# Substitutions in a minibinder against Herpetosiphon Alr4036

The target is a pyridoxamine 5'-phosphate oxidase Alr4036 family FMN-binding domain-containing protein from Herpetosiphon.

Target sequence: MLLAHAWSLIEHGVHDRHDPLHTPVLGTSDEHGSDQRVVVLRGFDPTTRRLWFHSDLRSPKIGLLERDPRVSWLLYHPAARLQLRIRALAEIHTNDGLVEAAWQKSAVLGRRCYCGIAPGQISNEPNNGLNQDLLDREPTLAESEAGRPNFCLIATTIRSLDWLQLQFNGNYRAQFSWADDGSYTAQWVTP

Starting binder: GSEFEEKLIRIFRVNKKYFKKNMGDDDFDFSDESDFRTFALEMFEGNEGMVQLMIDNFELLKKN

Modelled complex:
Amino acid sequence: MLLAHAWSLIEHGVHDRHDPLHTPVLGTSDEHGSDQRVVVLRGFDPTTRRLWFHSDLRSPKIGLLERDPRVSWLLYHPAARLQLRIRALAEIHTNDGLVEAAWQKSAVLGRRCYCGIAPGQISNEPNNGLNQDLLDREPTLAESEAGRPNFCLIATTIRSLDWLQLQFNGNYRAQFSWADDGSYTAQWVTP
Amino acid sequence: GSEFEEKLIRIFRVNKKYFKKNMGDDDFDFSDESDFRTFALEMFEGNEGMVQLMIDNFELLKKN
């Protein structure tokens, strides 16, 4: 079944750092057009159709997502010759069980990113934004916790999935669309 | 410069040591560009500038 296989590949991408699906592309929109960046796929729940990643709450993208929560995911698995294009709706989590679990699991050294200067600040010279006292050593757990107020989890609920299988003799493409109650329609389309 | 490069190397080495110790992936190859990009994202995901700085200096850092 196409969808179950896609879910299986995505789930593997969450847990295997070598999997090409571990670092998918996330797209956002604003009045200036579309923008994209690579993120780490931190979780997937097929029951709720959620994909999530982590972000600094002070990032300019937070304000953009609050105004327009529509996002896209692009996942490409070279070995499976499979491209998944997902349209989803974002929710920003700052203070619930999901974000707290993510924080508790996060790498202590990686938490430094949330302890520094807010992302997107204009600078007259090159500035990595990190707390200089923490650049070249492992912080204590207490020091790392200072970043928690700036940590958020962006959960995205899948609304549609475009499934494209690349084949030597021709491509196959299917499209899935979900209603609010979790039911979906599926159809083959020309590539 | 030399001073910038030395500091960047120190940052890389601290993060590499931590990653190896705490992430437990013996197959991870820091001289492989794909693995290196994943490493940078894993360690600096909250700071896109730092992620890009690591990636931009891959050729320097992979030697260290």

All structures and effects on binding described here come from computation, not experiment.

## 1. F4L

F4L leaves predicted binding essentially unchanged. Neither side chain at this helix 1 position keeps a consistent hold on the target. Binder E45 loses its hydrogen bond to target H54 at no evident cost. The starting design remains the baseline.

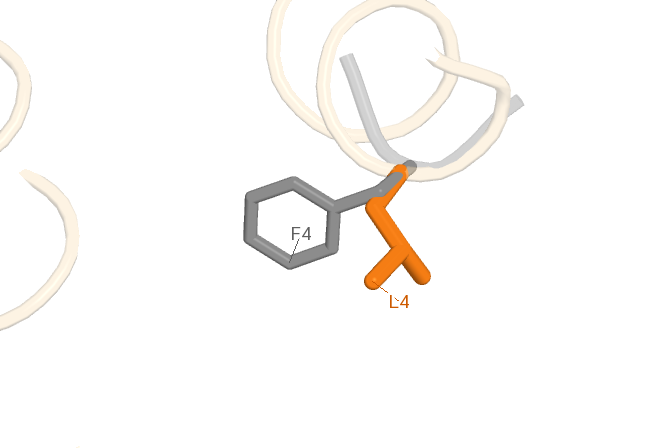
F4L, with the old side chain gray and the new one orange; target residues, blue in the close-ups, are too distant to appear here. Throughout, dashed lines are the polar contacts of just the one model drawn; the text follows the consensus of the predictions, so the two can differ.

## 2. Y18V

Y18V ranks level with the baseline and is not kept. In helix 1, tyrosine lies against target A107, V108, L109 and E138 and hydrogen-bonds to the V108 backbone. Valine retains only L109 and E138. New contacts elsewhere, including binder F4 and K7 against target L130, may compensate.

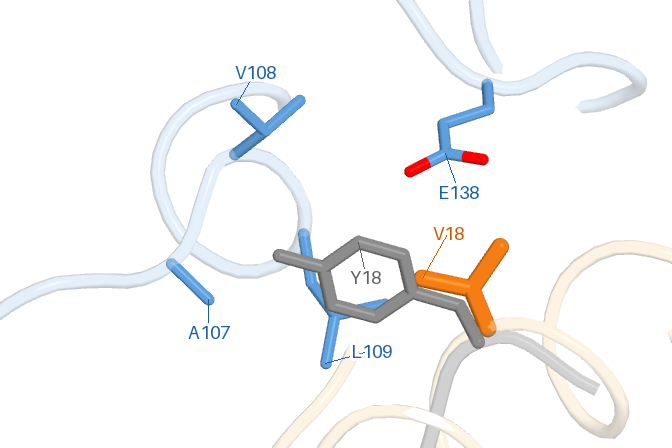
Y18V beside target A107, V108, L109 and E138.

## 3. D25A

D25A is predicted to strengthen binding. The loop aspartate hydrogen-bonds to target H18, whereas alanine only grazes target R17. Binder D27 takes over the bond to H18, so the loop may simply be better served by that aspartate. This mutant becomes the baseline.

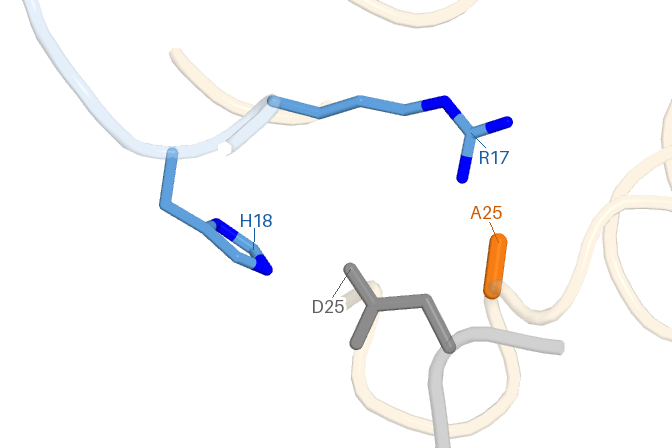
D25A near target R17 and H18.

## 4. E48K

E48K ranks worse and is dropped. The helix 3 glutamate forms a salt bridge with target K61, while lysine rests against target R37 instead. Bringing a positive charge near these basic residues is probably unfavorable.

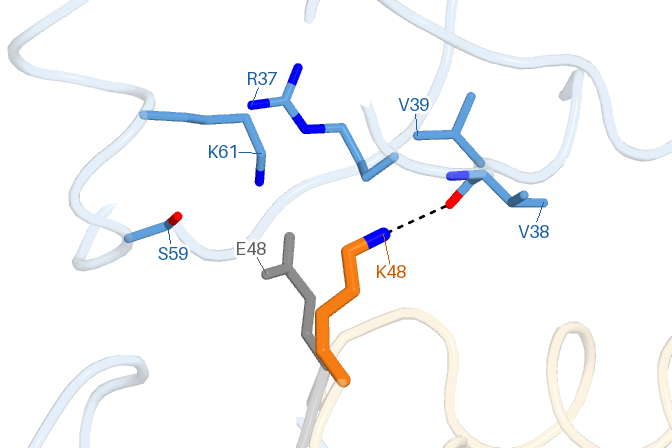
E48K with target R37, K61 and their neighbors.

## 5. D27L

Predicted binding is weaker with D27L, so D27 stays. Leucine cannot make the loop aspartate's hydrogen bond to target H18 and hardly reaches the ring. With binder D25 already gone, the loop likely misses a polar partner for this histidine.

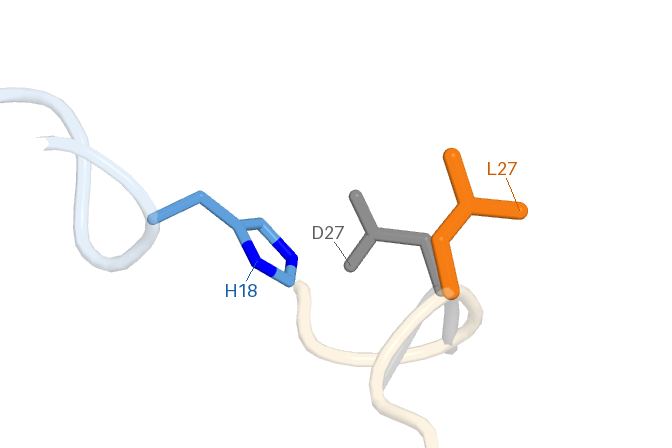
D27L beside target H18.

## 6. F4L+T38V+L53Q

F4L+T38V+L53Q gives a predicted gain, and the baseline adopts all three. In helix 2, valine sits against target R17 just as threonine does. Binder positions 4 and 53, in helices 1 and 3, have no persistent target contact before or after. The contacts do not explain the gain, and no single substitution can be credited.

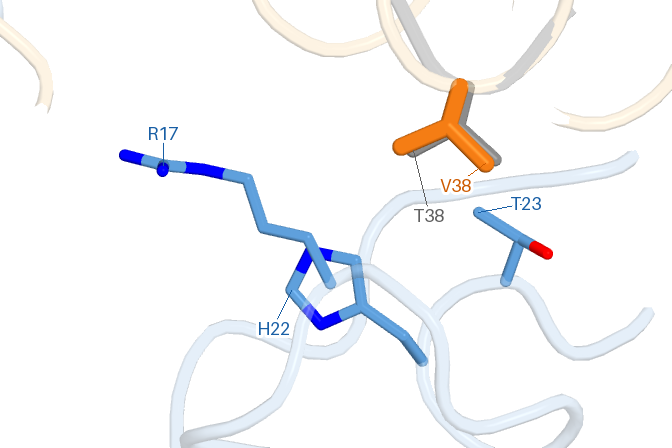
T38V with target R17, H22 and T23.

## 7. K7E

K7E ranks far worse and is discarded. The helix 1 lysine leans on target L135, a contact glutamate fails to keep here, and binder E45 loses its hydrogen bond to target H54. The cost may reflect these losses in this particular baseline more than the charge reversal itself.

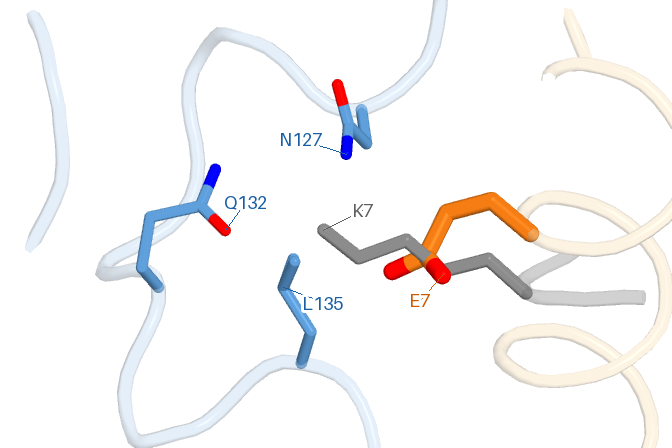
K7E near target N127, Q132 and L135.

## 8. Y18F+D35Q+E48D

The predicted effect of Y18F+D35Q+E48D is strongly negative, and none is carried forward. Phenylalanine lacks the hydroxyl and loses both the hydrogen bond to the target V108 backbone and the contact with A107. In helix 2, glutamine gives up aspartate's hydrogen bond to target H18. The shorter D48 loses an already marginal contact with target R37 and K61. Since Y18V is tolerated without the V108 bond, that loss alone seems an unlikely cause.

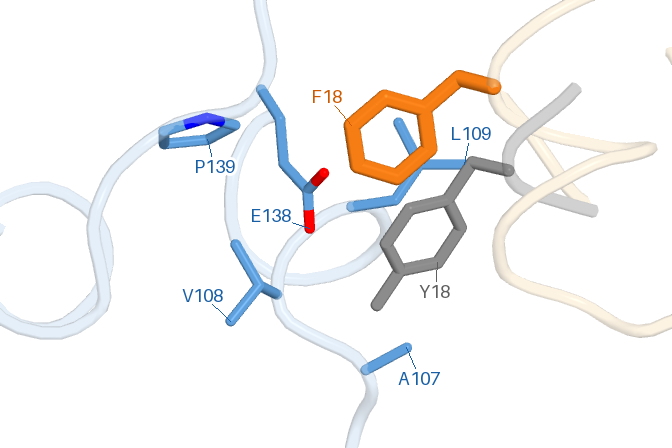
Y18F beside target A107, V108, L109, E138 and P139.

## 9. K7R+D27V+Q53S

K7R+D27V+Q53S brings a large predicted loss, leaving the baseline in place. Arginine preserves the contact with target L135, and binder position 53 stays off the interface. Valine touches target H18 but cannot hydrogen-bond to it. This echoes D27L, although the three effects cannot be separated.

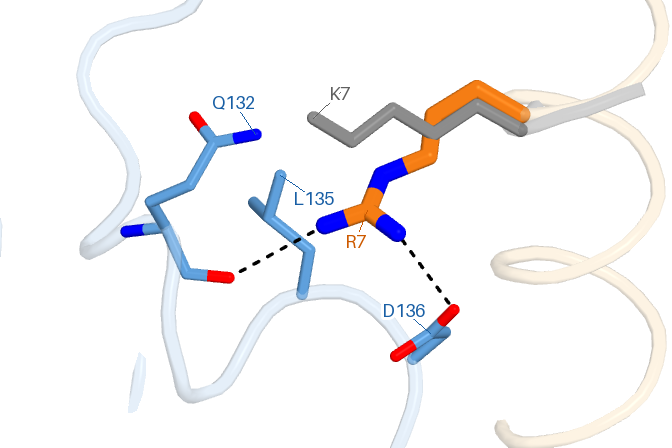
K7R with target Q132, L135 and D136.

## 10. V38E

V38E is predicted to weaken binding sharply and is not kept. The binder's valine rests against target R17, but the mutant cannot be placed reliably, so its contacts are unknown. Despite the nearby arginine, this site may suit compact, uncharged side chains such as threonine and valine.

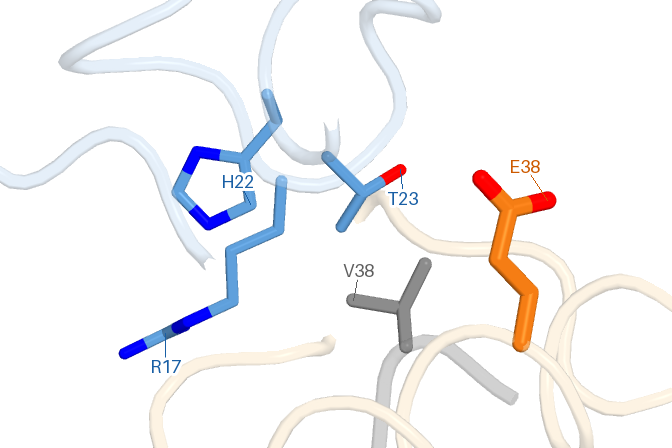
V38E laid onto the baseline pose, near target R17, H22 and T23.

## 11. N15S

N15S ranks better and joins the baseline. In helix 1, asparagine hydrogen-bonds to target R112 and presses against L109. Serine keeps the bond without the L109 contact, suggesting that a smaller polar group fits more comfortably. The gain comes even though binder E45 loses its hydrogen bond to target H54.

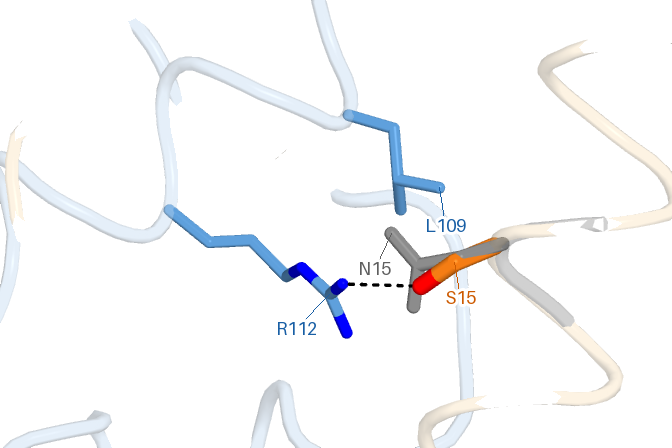
N15S beside target L109 and R112.

## 12. M23L

M23L makes no appreciable difference to predicted binding, and M23 stays. Both loop residues touch target A107 and hydrogen-bond to target R17 through their own backbone, an interaction that needs no particular side chain.

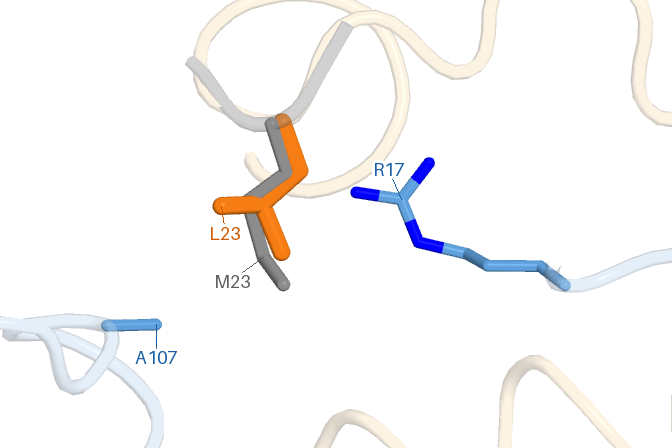
M23L with target R17 and A107.

## 13. S15L

With S15L, predicted binding is much weaker, so serine remains. Leucine trades the hydrogen bond to target R112 for contact with L109. Binder K7, V14 and F44 also lose their contacts with target L135, R137 and C113, respectively. The added bulk plausibly shifts the binder while depriving R112 of a partner.

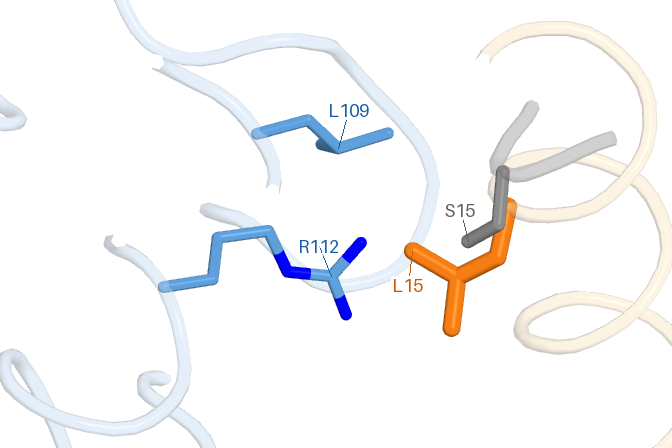
S15L beside target L109 and R112.

## 14. Y18G

Y18G has a neutral predicted effect and is not adopted. Glycine gives up tyrosine's contacts with target A107, V108 and E138 and only brushes L109. Binder E45 regains its bond to target H54, while N47 loses its bond to the target N128 backbone. As with Y18V, the ring appears to contribute less than its broad contact suggests.

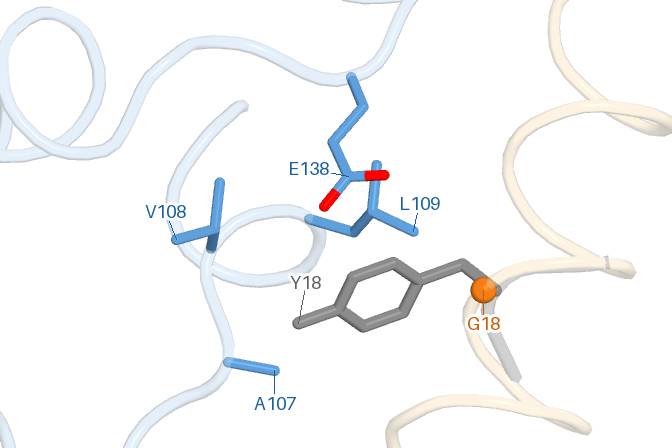
Y18G with target A107, V108, L109 and E138.

## 15. G46S

G46S ranks alongside the baseline, which is retained. The loop glycine only skims the target, whereas serine nestles against target S55, D56 and Y114, hydrogen-bonding to Y114 and the D56 backbone. Binder F44 and N47 lose contact with target C113, however, which may cancel the benefit.

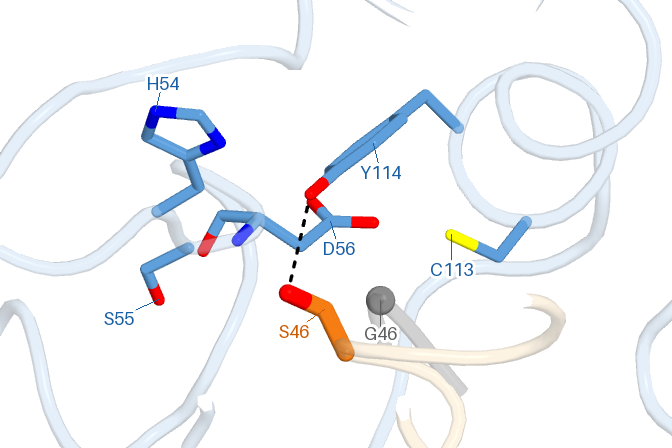
G46S among target H54, S55, D56, C113 and Y114.

## 16. S15D+E45A+N47I

S15D+E45A+N47I ranks far worse and is set aside. In the baseline, S15 hydrogen-bonds to target R112, loop residue E45 forms a salt bridge with target R42, and N47 touches target C113 and bonds to the N128 backbone. The mutant's placement is too uncertain to assign contacts. Removing the polar groups at 45 and 47 could matter, as could the new charge at 15.

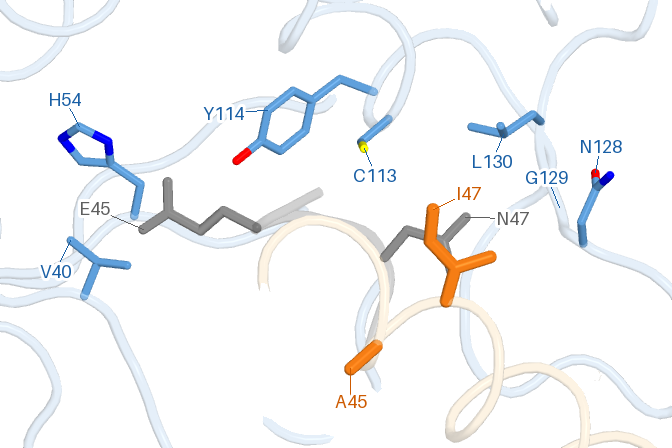
E45A and N47I laid onto the baseline pose, near target H54, C113, Y114, N128 and L130.

## 17. M50L

The predicted effect of M50L is positive, making this the new baseline. In helix 3, methionine touches target N128 and L130, while leucine meets only L130. Binder I11 now reaches N128, and L4 and R10 gain contact with target P126 and D136. The more compact leucine may let helix 1 settle closer.

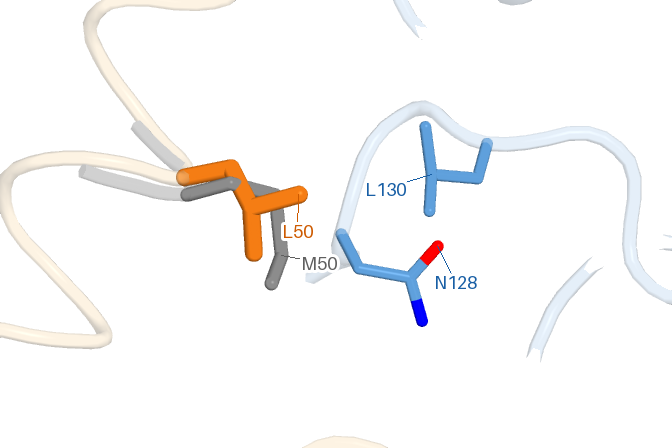
M50L beside target N128 and L130.

## 18. K7E

On this baseline, K7E leaves predicted binding about the same and is not kept. Lysine hydrogen-bonds to target Q132, glutamate bonds to target N128 instead, and both lie against L135. Unlike in mutant 7, the L135 contact survives, which may explain the milder result. A substitution's effect can depend on the rest of the binder.

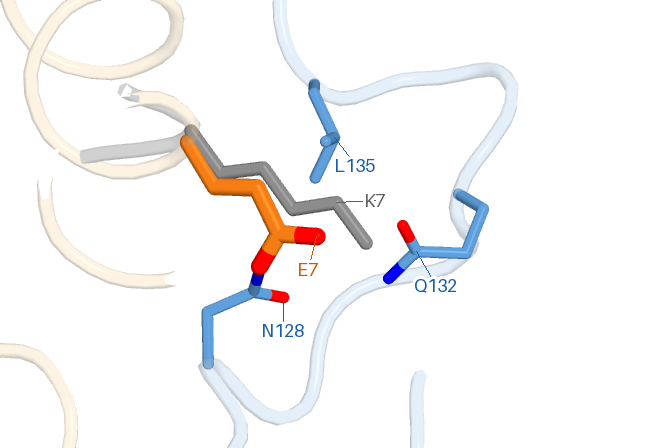
K7E with target N128, Q132 and L135.

## The best design and what the target favors

Mutant 17 is the best overall, carrying F4L+N15S+D25A+T38V+M50L+L53Q. Its predicted binding is far stronger than the starting design's, and its interface is modelled with confidence.

Final binder: GSELEEKLIRIFRVSKKYFKKNMGADDFDFSDESDFRVFALEMFEGNEGLVQQMIDNFELLKKN

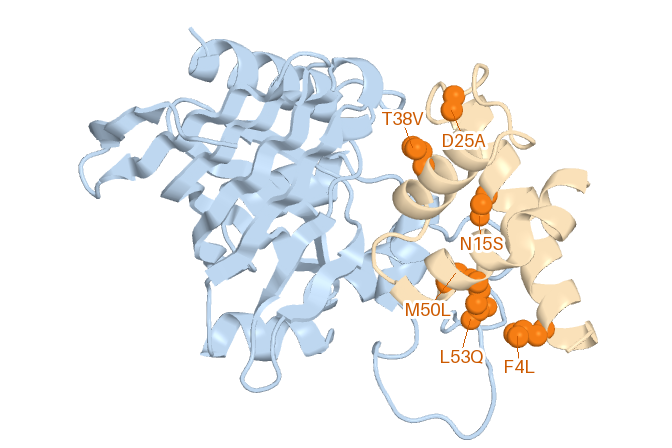
The final complex, with the target pale blue, the binder pale orange and side chains that differ from the start as orange spheres.

The predictions favor polar partners for the target's basic residues and histidines. Binder position 15 does best with a small hydrogen-bonding side chain facing target R112, position 27 with aspartate facing H18, and position 48 with glutamate near K61. Binder D35 also bonds to H18, E42 forms salt bridges with target R17 and R42, E45 pairs with R42, and R10 pairs with target D136. None of those last four binder residues is tested alone, so their importance is inferred largely from the model.

Compact, uncharged side chains are favored at binder position 38, where valine meets target R17, and at 50, where leucine meets target L130. Binder I11 covers target L130 and L135, and position 7 appears to need contact with L135 more than a particular charge. Position 18 tolerates valine or glycine, 23 leucine and 46 serine, all without predicted gain.

The predictions argue against leucine at 15 or 27, glutamate at 38 and lysine at 48. Extra contacts alone are not enough, as they can come at the expense of others.